Interviewer: The target is a GYD family protein from an unclassified Candidatus Omnitrophota bacterium, and the stretch used here may be only one domain of it. Its sequence is: MAHFVVLASFTDKGIAAIKDTAKRAKSFRELASTFGVKISTIYWTMGRYDVVLTLEASSDESVAALLMKAGSLGNLKSETLRAFSESEISSLVSKL
The binder is a nanobody of 112 residues, and the starting design reads: EVQLVESGGGLVQAGGSLRLSCVASGITTRNSVRAWYRQPPGNERDWVATIFIGLAFLADSVKGRFTVSRDNAKNTLYLQMNSLEPEDTATYYCWDVDHRIWGQGTLVTVSS

This is the structural model for those sequences.
């Protein structure tokens, strides 16, 4: 399973309908499961970003498709970081 | 009125093949996210396969054995199941994400 960190900001549409944000997160979890993507955490954040998520998936393509579908709804704009767990980074470093 | 109807389930020997169909009515399916799930006896519903904008995504447990496809002219989603194993025994359901609708399910039984 590959790990991802998604850093998202509300669009004008997304903030205008902010009352729906928790419902939209529930819908996003359902959408993610339909692409075989596990949502590990969701936090609404203060500062540069409005929402930070962590994901697990077996392929980059599944995450890309999920985020394209979710983004097409027009509520969030996001950027994605491919992430590594402590055990994964330890394994990678041991090979240097 | 929107409906999804699965068909093509049945009894098959291990190593065999089946093709499931899910016919949609009352909606257009061109850009919808459509998926197959399965519920083994006594267990929770598990994701199997998804199609979105011509891209197919498959659960690791079925990769290389199953294929998902869509015929937009017939409003039909297919699941081609090859090299079937007893653990593939389940009720298979069609799911449309955009309309949040399940089909009734079709039973697949794989005997050893």
């Amino acid at each position: 399973m590959a790990h991802f960190v998604v850093l998202a900001s509300f669009t004008d549409k997304g903030i205008a309908a902010i009352k729906d944000t928790a419902k939209r997160a529930k819908s996003f979890r359902e959408l993610a499961s339909t692409f075989g993507v596990k949502i590990s955490t969701i936090y609404w954040t203060m500062g540069r970003y409005d929402v930070v998520l962590t994901l697990e998936a077996s392929s980059d393509e599944s995450v890309a498709a999920l985020l394209m579908k979710a983004g097409s709804l027009g509520n969030l704009k996001s950027e994605t970081l491919r992430a590594f767990s402590e055990s994964e980074i330890s394994s990678l470093v041991s090979k240097l | 009125e929107v409906q999804l109807v699965e068909s093509g389930g049945g009894l098959v020997q291990a190593g065999g093949s089946l093709r499931l169909s899910c016919v949609a009515s009352g909606i257009t399916t061109r850009n919808s996210v459509r998926a197959w799930y399965r519920q083994p006896p006594g267990n929770e519903r598990d994701w199997v396969a998804t199609i979105f904008i011509g891209l197919a995504f498959l659960a690791d447990s079925v990769k290389g054995r199953f294929t998902v496809s869509r015929d937009n002219a017939k409003n039909t989603l297919y699941l081609q199941m090859n090299s079937l194993e007893p653990e593939d025994t389940a009720t298979y359901y069609c799911w449309d994400v955009d309309h949040r609708i399940w089909g009734q399910g079709t039973l697949v039984t794989v005997s050893s």
How does that design sit on the target?

Designer: Residues are numbered straight along each chain, so the nanobody numbers here are not a standard antibody scheme. The structures and the outcomes we discuss all come from computation; no experiment has yet tested any of them.

In the starting model, the nanobody lies across two helical stretches of the target, one running from S27 to F35 and the other from E61 to K69. Target F35 is the greasy centre, touched by V33 in CDR1, W47 in the framework, and T50, F52 and F57 in CDR2. Around T34, binder Y37 hydrogen-bonds to the residue itself, while the side chains of W47 and T50 hydrogen-bond to its backbone. V97 in CDR3 also rests on T34. At the rim, binder D60 hydrogen-bonds to target S58, and two CDR3 charges find partners: D98 with target K69, and R100 with target E30.

Interviewer: Start with F57 in CDR2. What does the replacement F57W do?

Designer: That variant is far less likely to bind, by the model. F57 lies against target F35, E61, S62 and A65, and W57 gets no reliable placement there. Tryptophan is also aromatic but larger, so the likely problem is room.

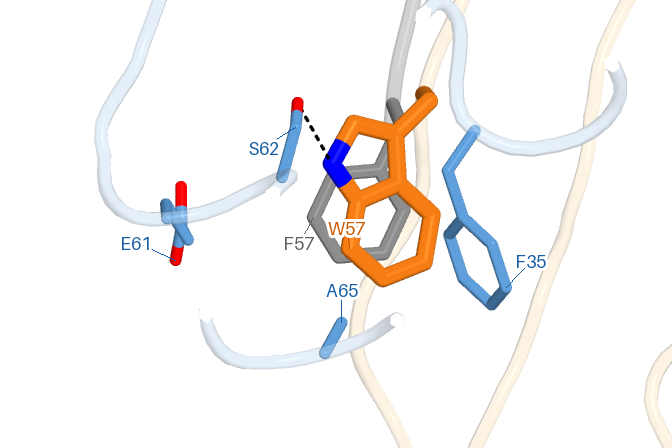
Close-up of F57W, with the old side chain in gray, the new one in orange and target residues F35, E61, S62 and A65 in blue. The close-ups each come from a single predicted structure, whose polar contacts are dashed; the description keeps to bonds found in a majority of the models.

Interviewer: The parent is still the starting design, then. What about T50L, also in CDR2?

Designer: By the model, this one is far less likely to bind too. The T50 side chain hydrogen-bonds to the backbone of target T34 and touches T34 and F35. Leucine is greasy and cannot make that hydrogen bond, which probably explains much of the loss. The model offers no dependable position for L50.

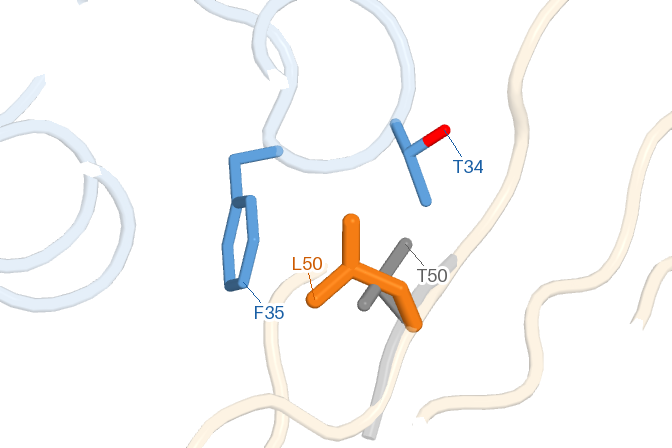
Close-up of T50L, with the variant laid onto the earlier design's pose and target residues T34 and F35 shown.

Interviewer: Back to position 57, with F57G on the same parent?

Designer: Far less likely to bind, by the model. Glycine has no side chain, so nothing is left to cover target F35, E61, S62 and A65 as F57 does. That missing surface is the probable cause, and the predicted placement is again unreliable.

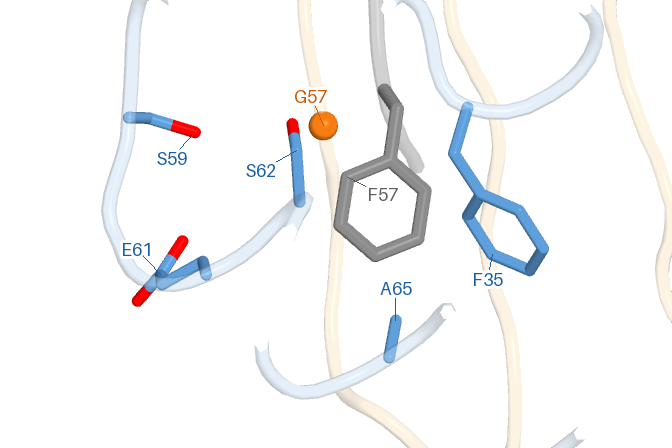
Close-up of F57G, with target residues F35, S59, E61, S62 and A65 shown.

Interviewer: Now CDR1, and the replacement V33P.

Designer: The model rates this variant more likely to bind, so P33 is carried forward into the parent. V33 sits against target F35 and the K69 side chain, and P33 keeps both contacts. Nearby, T50 even loses its contact with F35, so the contact list does not explain the gain. Proline does stiffen a backbone, and a steadier CDR1 loop is one possible reason.

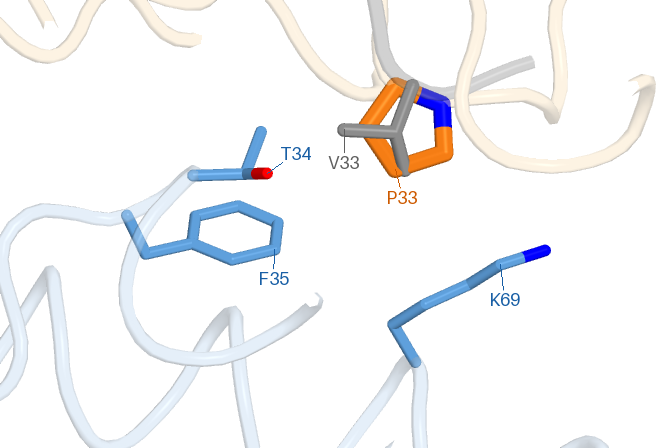
Close-up of V33P, with target residues T34, F35 and K69 shown.

Interviewer: With P33 in the parent, how does F57N do?

Designer: It is far less likely to bind, by the model. Asparagine is polar, and F57 occupies a spot beside target F35 and A65 where a greasy side chain has plenty to cover. That mismatch probably hurts, and the model cannot place N57 with any assurance.

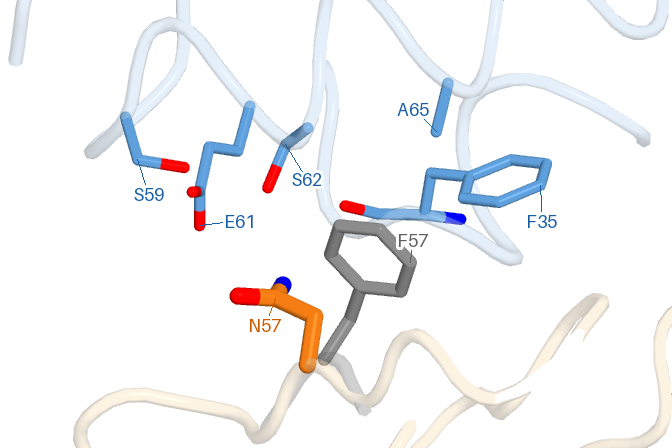
Close-up of F57N, with the variant laid onto the earlier design's pose and target residues F35, S59, E61, S62 and A65 shown.

Interviewer: Next, two CDR3 replacements together: D98S/R100Y.

Designer: Together they make binding far less likely, by the model. In the parent, D98 forms a salt bridge with target K69 and R100 forms one with target E30. Neither serine nor tyrosine carries a charge to replace them, so losing both ion pairs is a reasonable explanation. This variant alone cannot say which loss matters more.

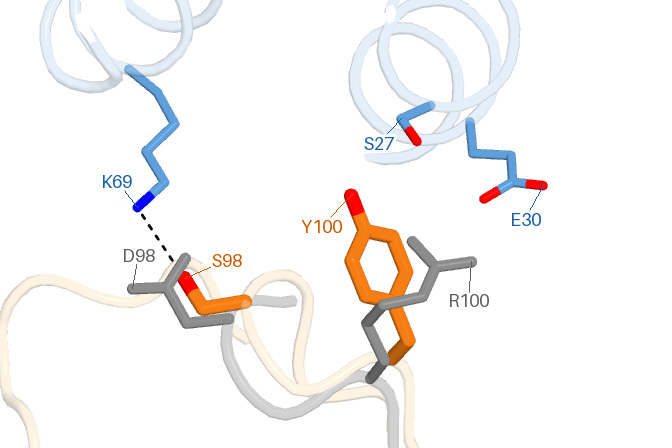
Close-up of D98S/R100Y, with target residues S27, E30 and K69 shown.

Interviewer: Then take position 100 alone, as R100K.

Designer: About as likely to bind as the parent, by the model, so R100 stays. Lysine keeps the positive charge, yet K100 shows no lasting contact with the target, and the salt bridge to target E30 disappears. The prediction hardly changes, which suggests that this ion pair contributes little.

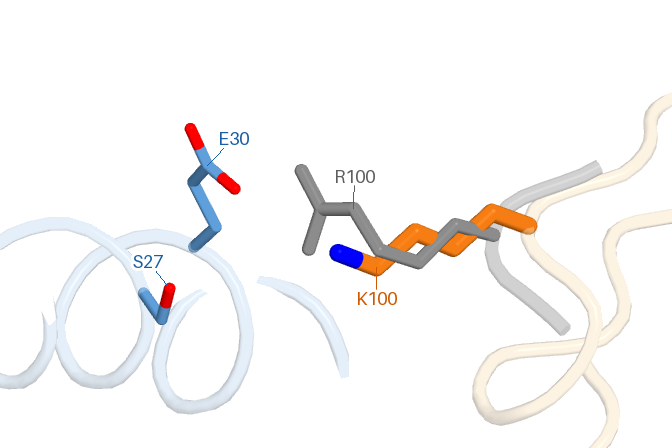
Close-up of R100K, with target residues S27 and E30 shown.

Interviewer: Another pair, F52W/V97A, one replacement in CDR2 and one in CDR3?

Designer: This variant is more likely to bind, by the model, and both replacements join P33 in the parent. F52 covers target F35, A65 and K69; W52 covers those and reaches M68 as well. V97 touches target L31 and T34, and the smaller A97 makes only light contact with them. Around them, Y37 trades its hydrogen bond to T34 itself for bonds to the backbone of target S33 and T34, and W95 gains one to T34. The broader aromatic surface of W52 may well help, but the two replacements were never separated, so neither can claim the credit.

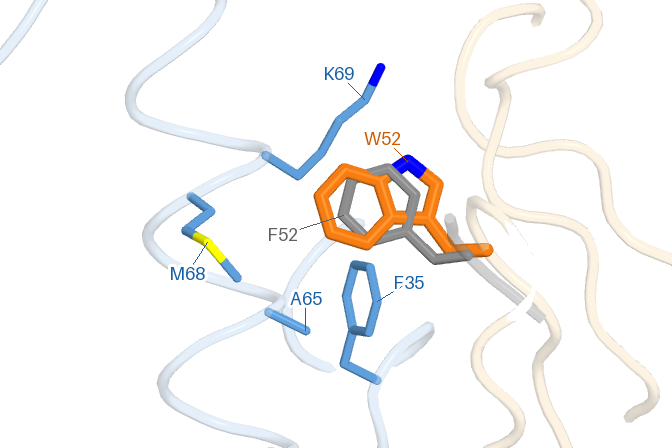
Close-up of F52W/V97A, centred on position 52, with target residues F35, A65, M68 and K69 shown.

Interviewer: A35 in CDR1 hasn't come up yet. What happens with A35G?

Designer: It becomes far less likely to bind, by the model. That is a large effect for a residue that only grazes target T34. G35 loses even that touch, while A97 settles more firmly on T34. The contacts don't account for the drop; glycine's extra backbone flexibility might.

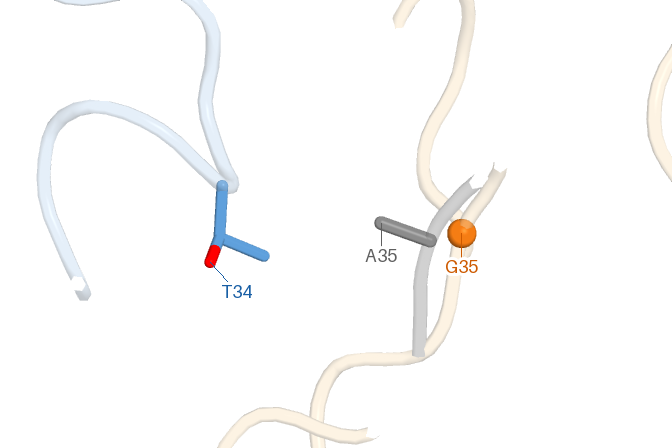
Close-up of A35G, with target residue T34 shown.

Interviewer: And A35S, at the same position?

Designer: Far less likely to bind again, by the model. Serine is only slightly larger than alanine, but it is polar, and that may be unwelcome in this tight spot by target T34. With no trustworthy placement for S35, the reason stays open.

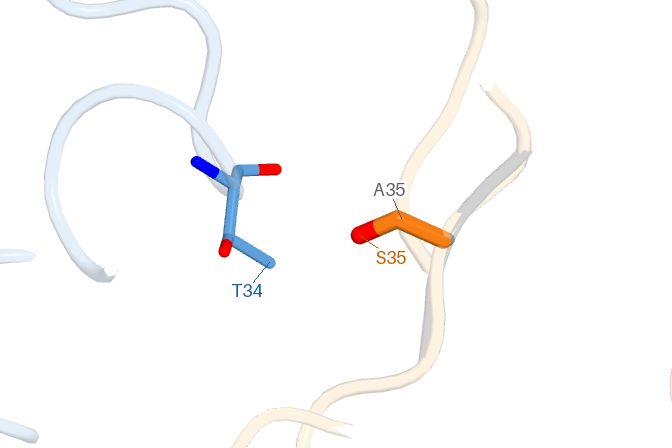
Close-up of A35S, with the variant laid onto the earlier design's pose and target residue T34 shown.

Interviewer: Return to the end of CDR3, with R100Y on its own.

Designer: The model sees it as about equally likely to bind, and the parent keeps R100. Y100 gives up the salt bridge with target E30 but lies against that residue and hydrogen-bonds to target S27. One set of modest contacts seems to stand in for another. It also hints that losing D98 did more of the damage in D98S/R100Y, although that pair was tried on an earlier parent.

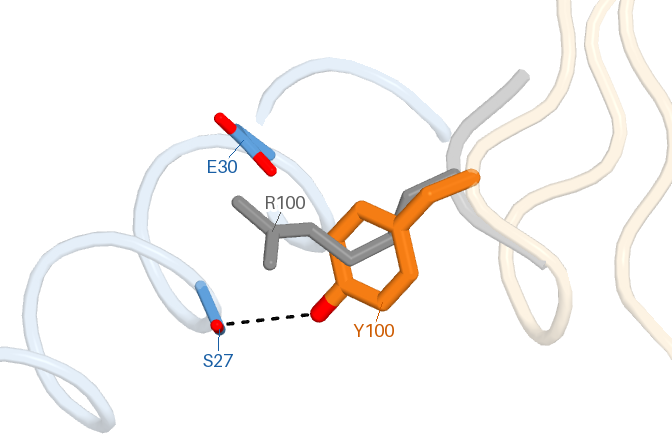
Close-up of R100Y, with target residues S27 and E30 shown.

Interviewer: What if the proline at 33 gives way to serine, as P33S?

Designer: Binding is far less likely, by the model. P33 lies on target F35 and K69, and serine offers a smaller, polar side chain in its place. Valine and proline, the two residues that do better here, are both greasy, so lost greasy cover is a fair guess. S33 itself has no reliable pose.

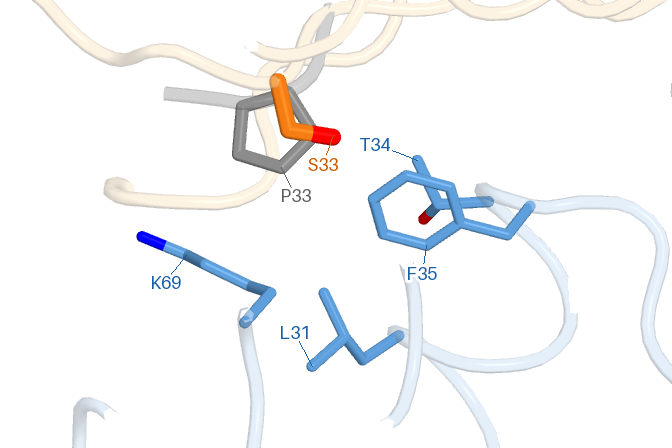
Close-up of P33S, with the variant laid onto the earlier design's pose and target residues L31, T34, F35 and K69 shown.

Interviewer: And P33S/A35F, which changes both CDR1 positions?

Designer: That pair is far less likely to bind, by the model, and the nanobody docks differently. S33 now hydrogen-bonds to the backbone of target G47, and F35 of the binder rests on that same glycine, away from the original site. Phenylalanine is much bulkier than alanine, which may help push the binder off, but P33S is already harmful alone, so the blame can't be divided.

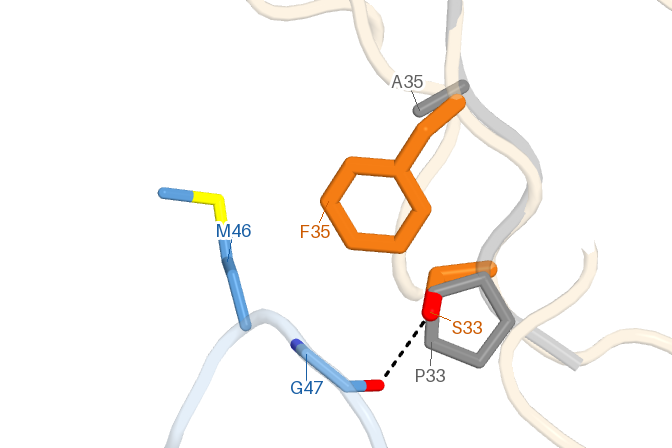
Close-up of P33S/A35F, with the old binder laid onto the new pose and target residues M46 and G47 shown.

Interviewer: Does A35V, a smaller step up in size, fare any differently?

Designer: No, it is also far less likely to bind, by the model. V35 actually touches target T34 more than A35 does. In exchange, Y37 loses its hydrogen bonds to the backbone of target S33 and T34, and T50 loses its contact with T34. The added bulk probably disturbs these neighbours.

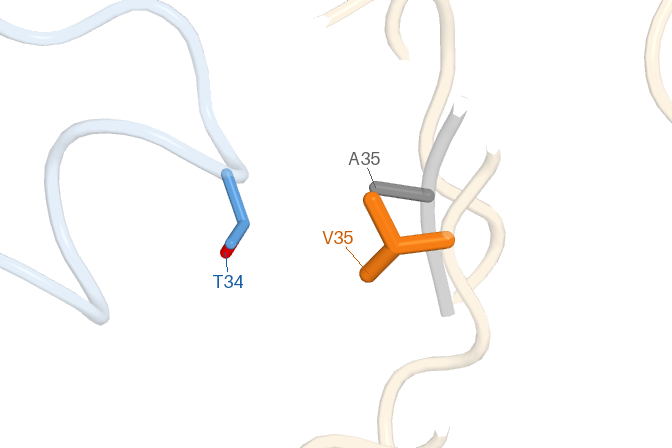
Close-up of A35V, with target residue T34 shown.

Interviewer: In CDR2, how does W52R compare with the parent?

Designer: It is far less likely to bind, by the model. W52 spreads over target F35, A65, M68 and K69. Arginine is long but charged, and its positive charge would sit near that of K69, so repulsion and lost aromatic cover are both plausible. No firm placement emerges for R52.

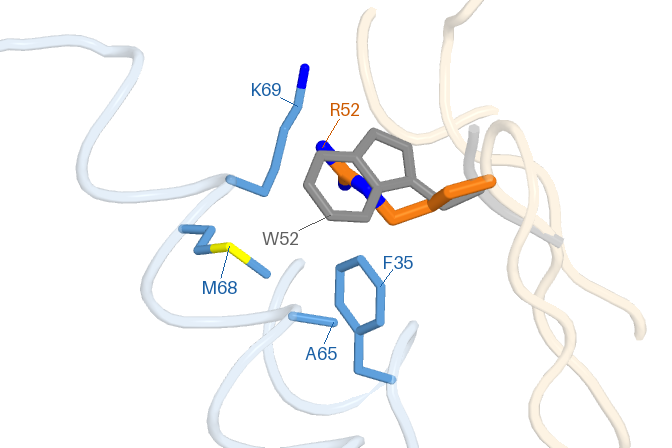
Close-up of W52R, with the variant laid onto the earlier design's pose and target residues F35, A65, M68 and K69 shown.

Interviewer: Then D98R/R100K, two replacements in CDR3?

Designer: By the model, this variant is far less likely to bind. D98 pairs with the positive charge of target K69, and R98 would put like against like. R100K made little difference by itself on an earlier parent, so D98R is the likelier culprit, though it was not tried alone.

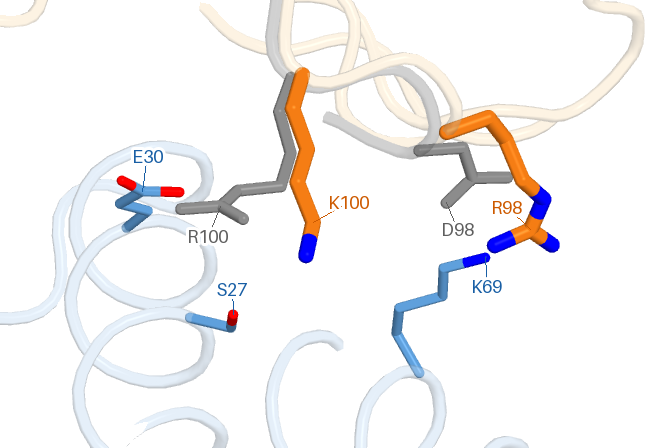
Close-up of D98R/R100K, with the variant laid onto the earlier design's pose and target residues S27, E30 and K69 shown.

Interviewer: Position 50 again, this time T50Q?

Designer: Far less likely to bind, by the model. Glutamine, unlike leucine, can form hydrogen bonds, but it is longer than threonine. The space beside target T34 and F35 probably suits a compact side chain, and Q50 finds no convincing position.

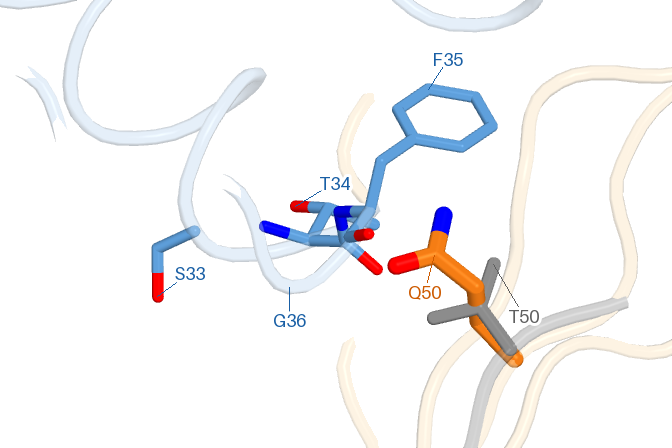
Close-up of T50Q, with the variant laid onto the earlier design's pose and target residues S33, T34, F35 and G36 shown.

Interviewer: And F57L, on the parent with P33, W52 and A97?

Designer: This one is more likely to bind, by the model, and L57 enters the parent. It keeps the contacts with target F35, E61 and S62 and gives up the one with A65, while neighbouring L55 gains contact with E61. Leucine is greasy like phenylalanine but smaller, which may fit this spot better.

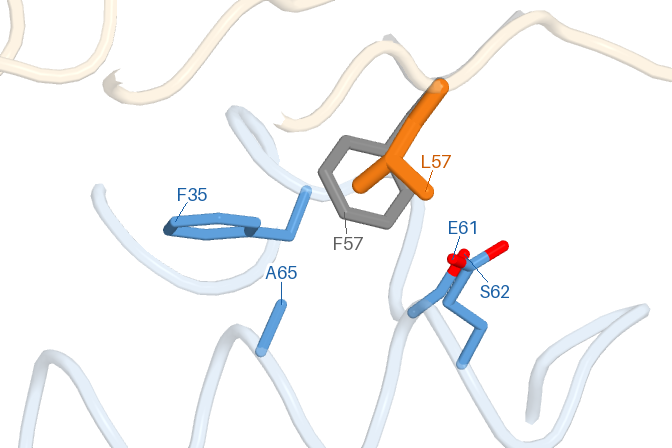
Close-up of F57L, with target residues F35, E61, S62 and A65 shown.

Interviewer: What about D98E, which keeps the negative charge?

Designer: Even so, it is far less likely to bind, by the model. E98 still forms the salt bridge with target K69 and lies against it too, while W95 picks up contact with target E30. Nothing in those contacts explains the fall. Glutamate is longer than aspartate, and the tight CDR3 may not absorb the difference.

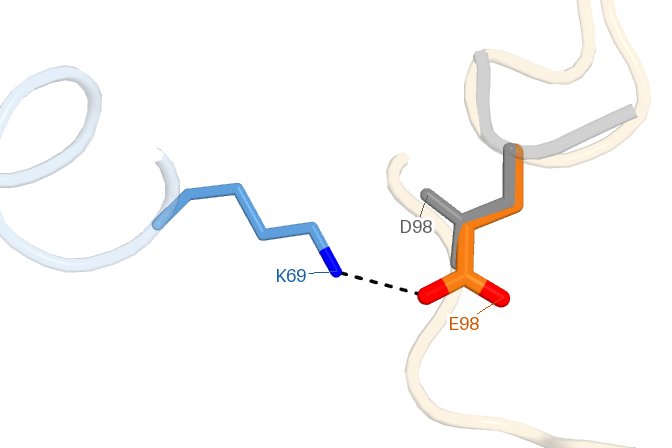
Close-up of D98E, with target residue K69 shown.

Interviewer: So which design stands as the overall best?

Designer: The parent carrying V33P/F52W/V97A/F57L. It is far more likely to bind than the starting design, by the model, and its predicted interface is a confident one. Its sequence is: EVQLVESGGGLVQAGGSLRLSCVASGITTRNSPRAWYRQPPGNERDWVATIWIGLALLADSVKGRFTVSRDNAKNTLYLQMNSLEPEDTATYYCWDADHRIWGQGTLVTVSS

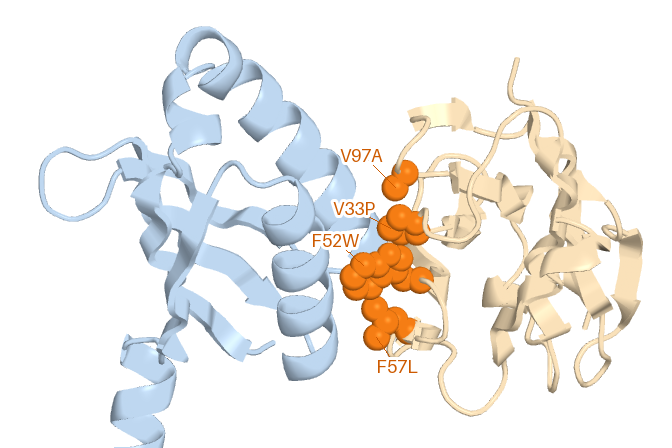
The whole final complex, with the target in pale blue, the binder in pale orange and the side chains that differ from the start as orange spheres.

Interviewer: What does this target want from a binder?

Designer: The predictions favor a greasy patch over target F35 and the helix from E61 to K69. Position 52 wants a broad aromatic, with tryptophan preferred, though it was only tested alongside V97A; arginine fails there. Position 57 wants a mid-sized greasy side chain: leucine does best, phenylalanine is acceptable, and tryptophan, glycine and asparagine all fail. Position 33 favors proline over valine, and serine should be avoided.

Around target T34, keep threonine at 50, because neither greasy leucine nor longer glutamine replaces it. Keep alanine at 35, where glycine, serine and valine each do badly alone. Y37, W47 and W95 also hydrogen-bond around T34 in the final model, but they were never varied, so their importance is inferred from contacts only.

In CDR3, keep aspartate at 98 facing target K69. Charge alone is not enough, since glutamate fails. Position 100 is forgiving: arginine, lysine and tyrosine are predicted to do about equally well, so it is a sensible place to vary the design when other properties need attention.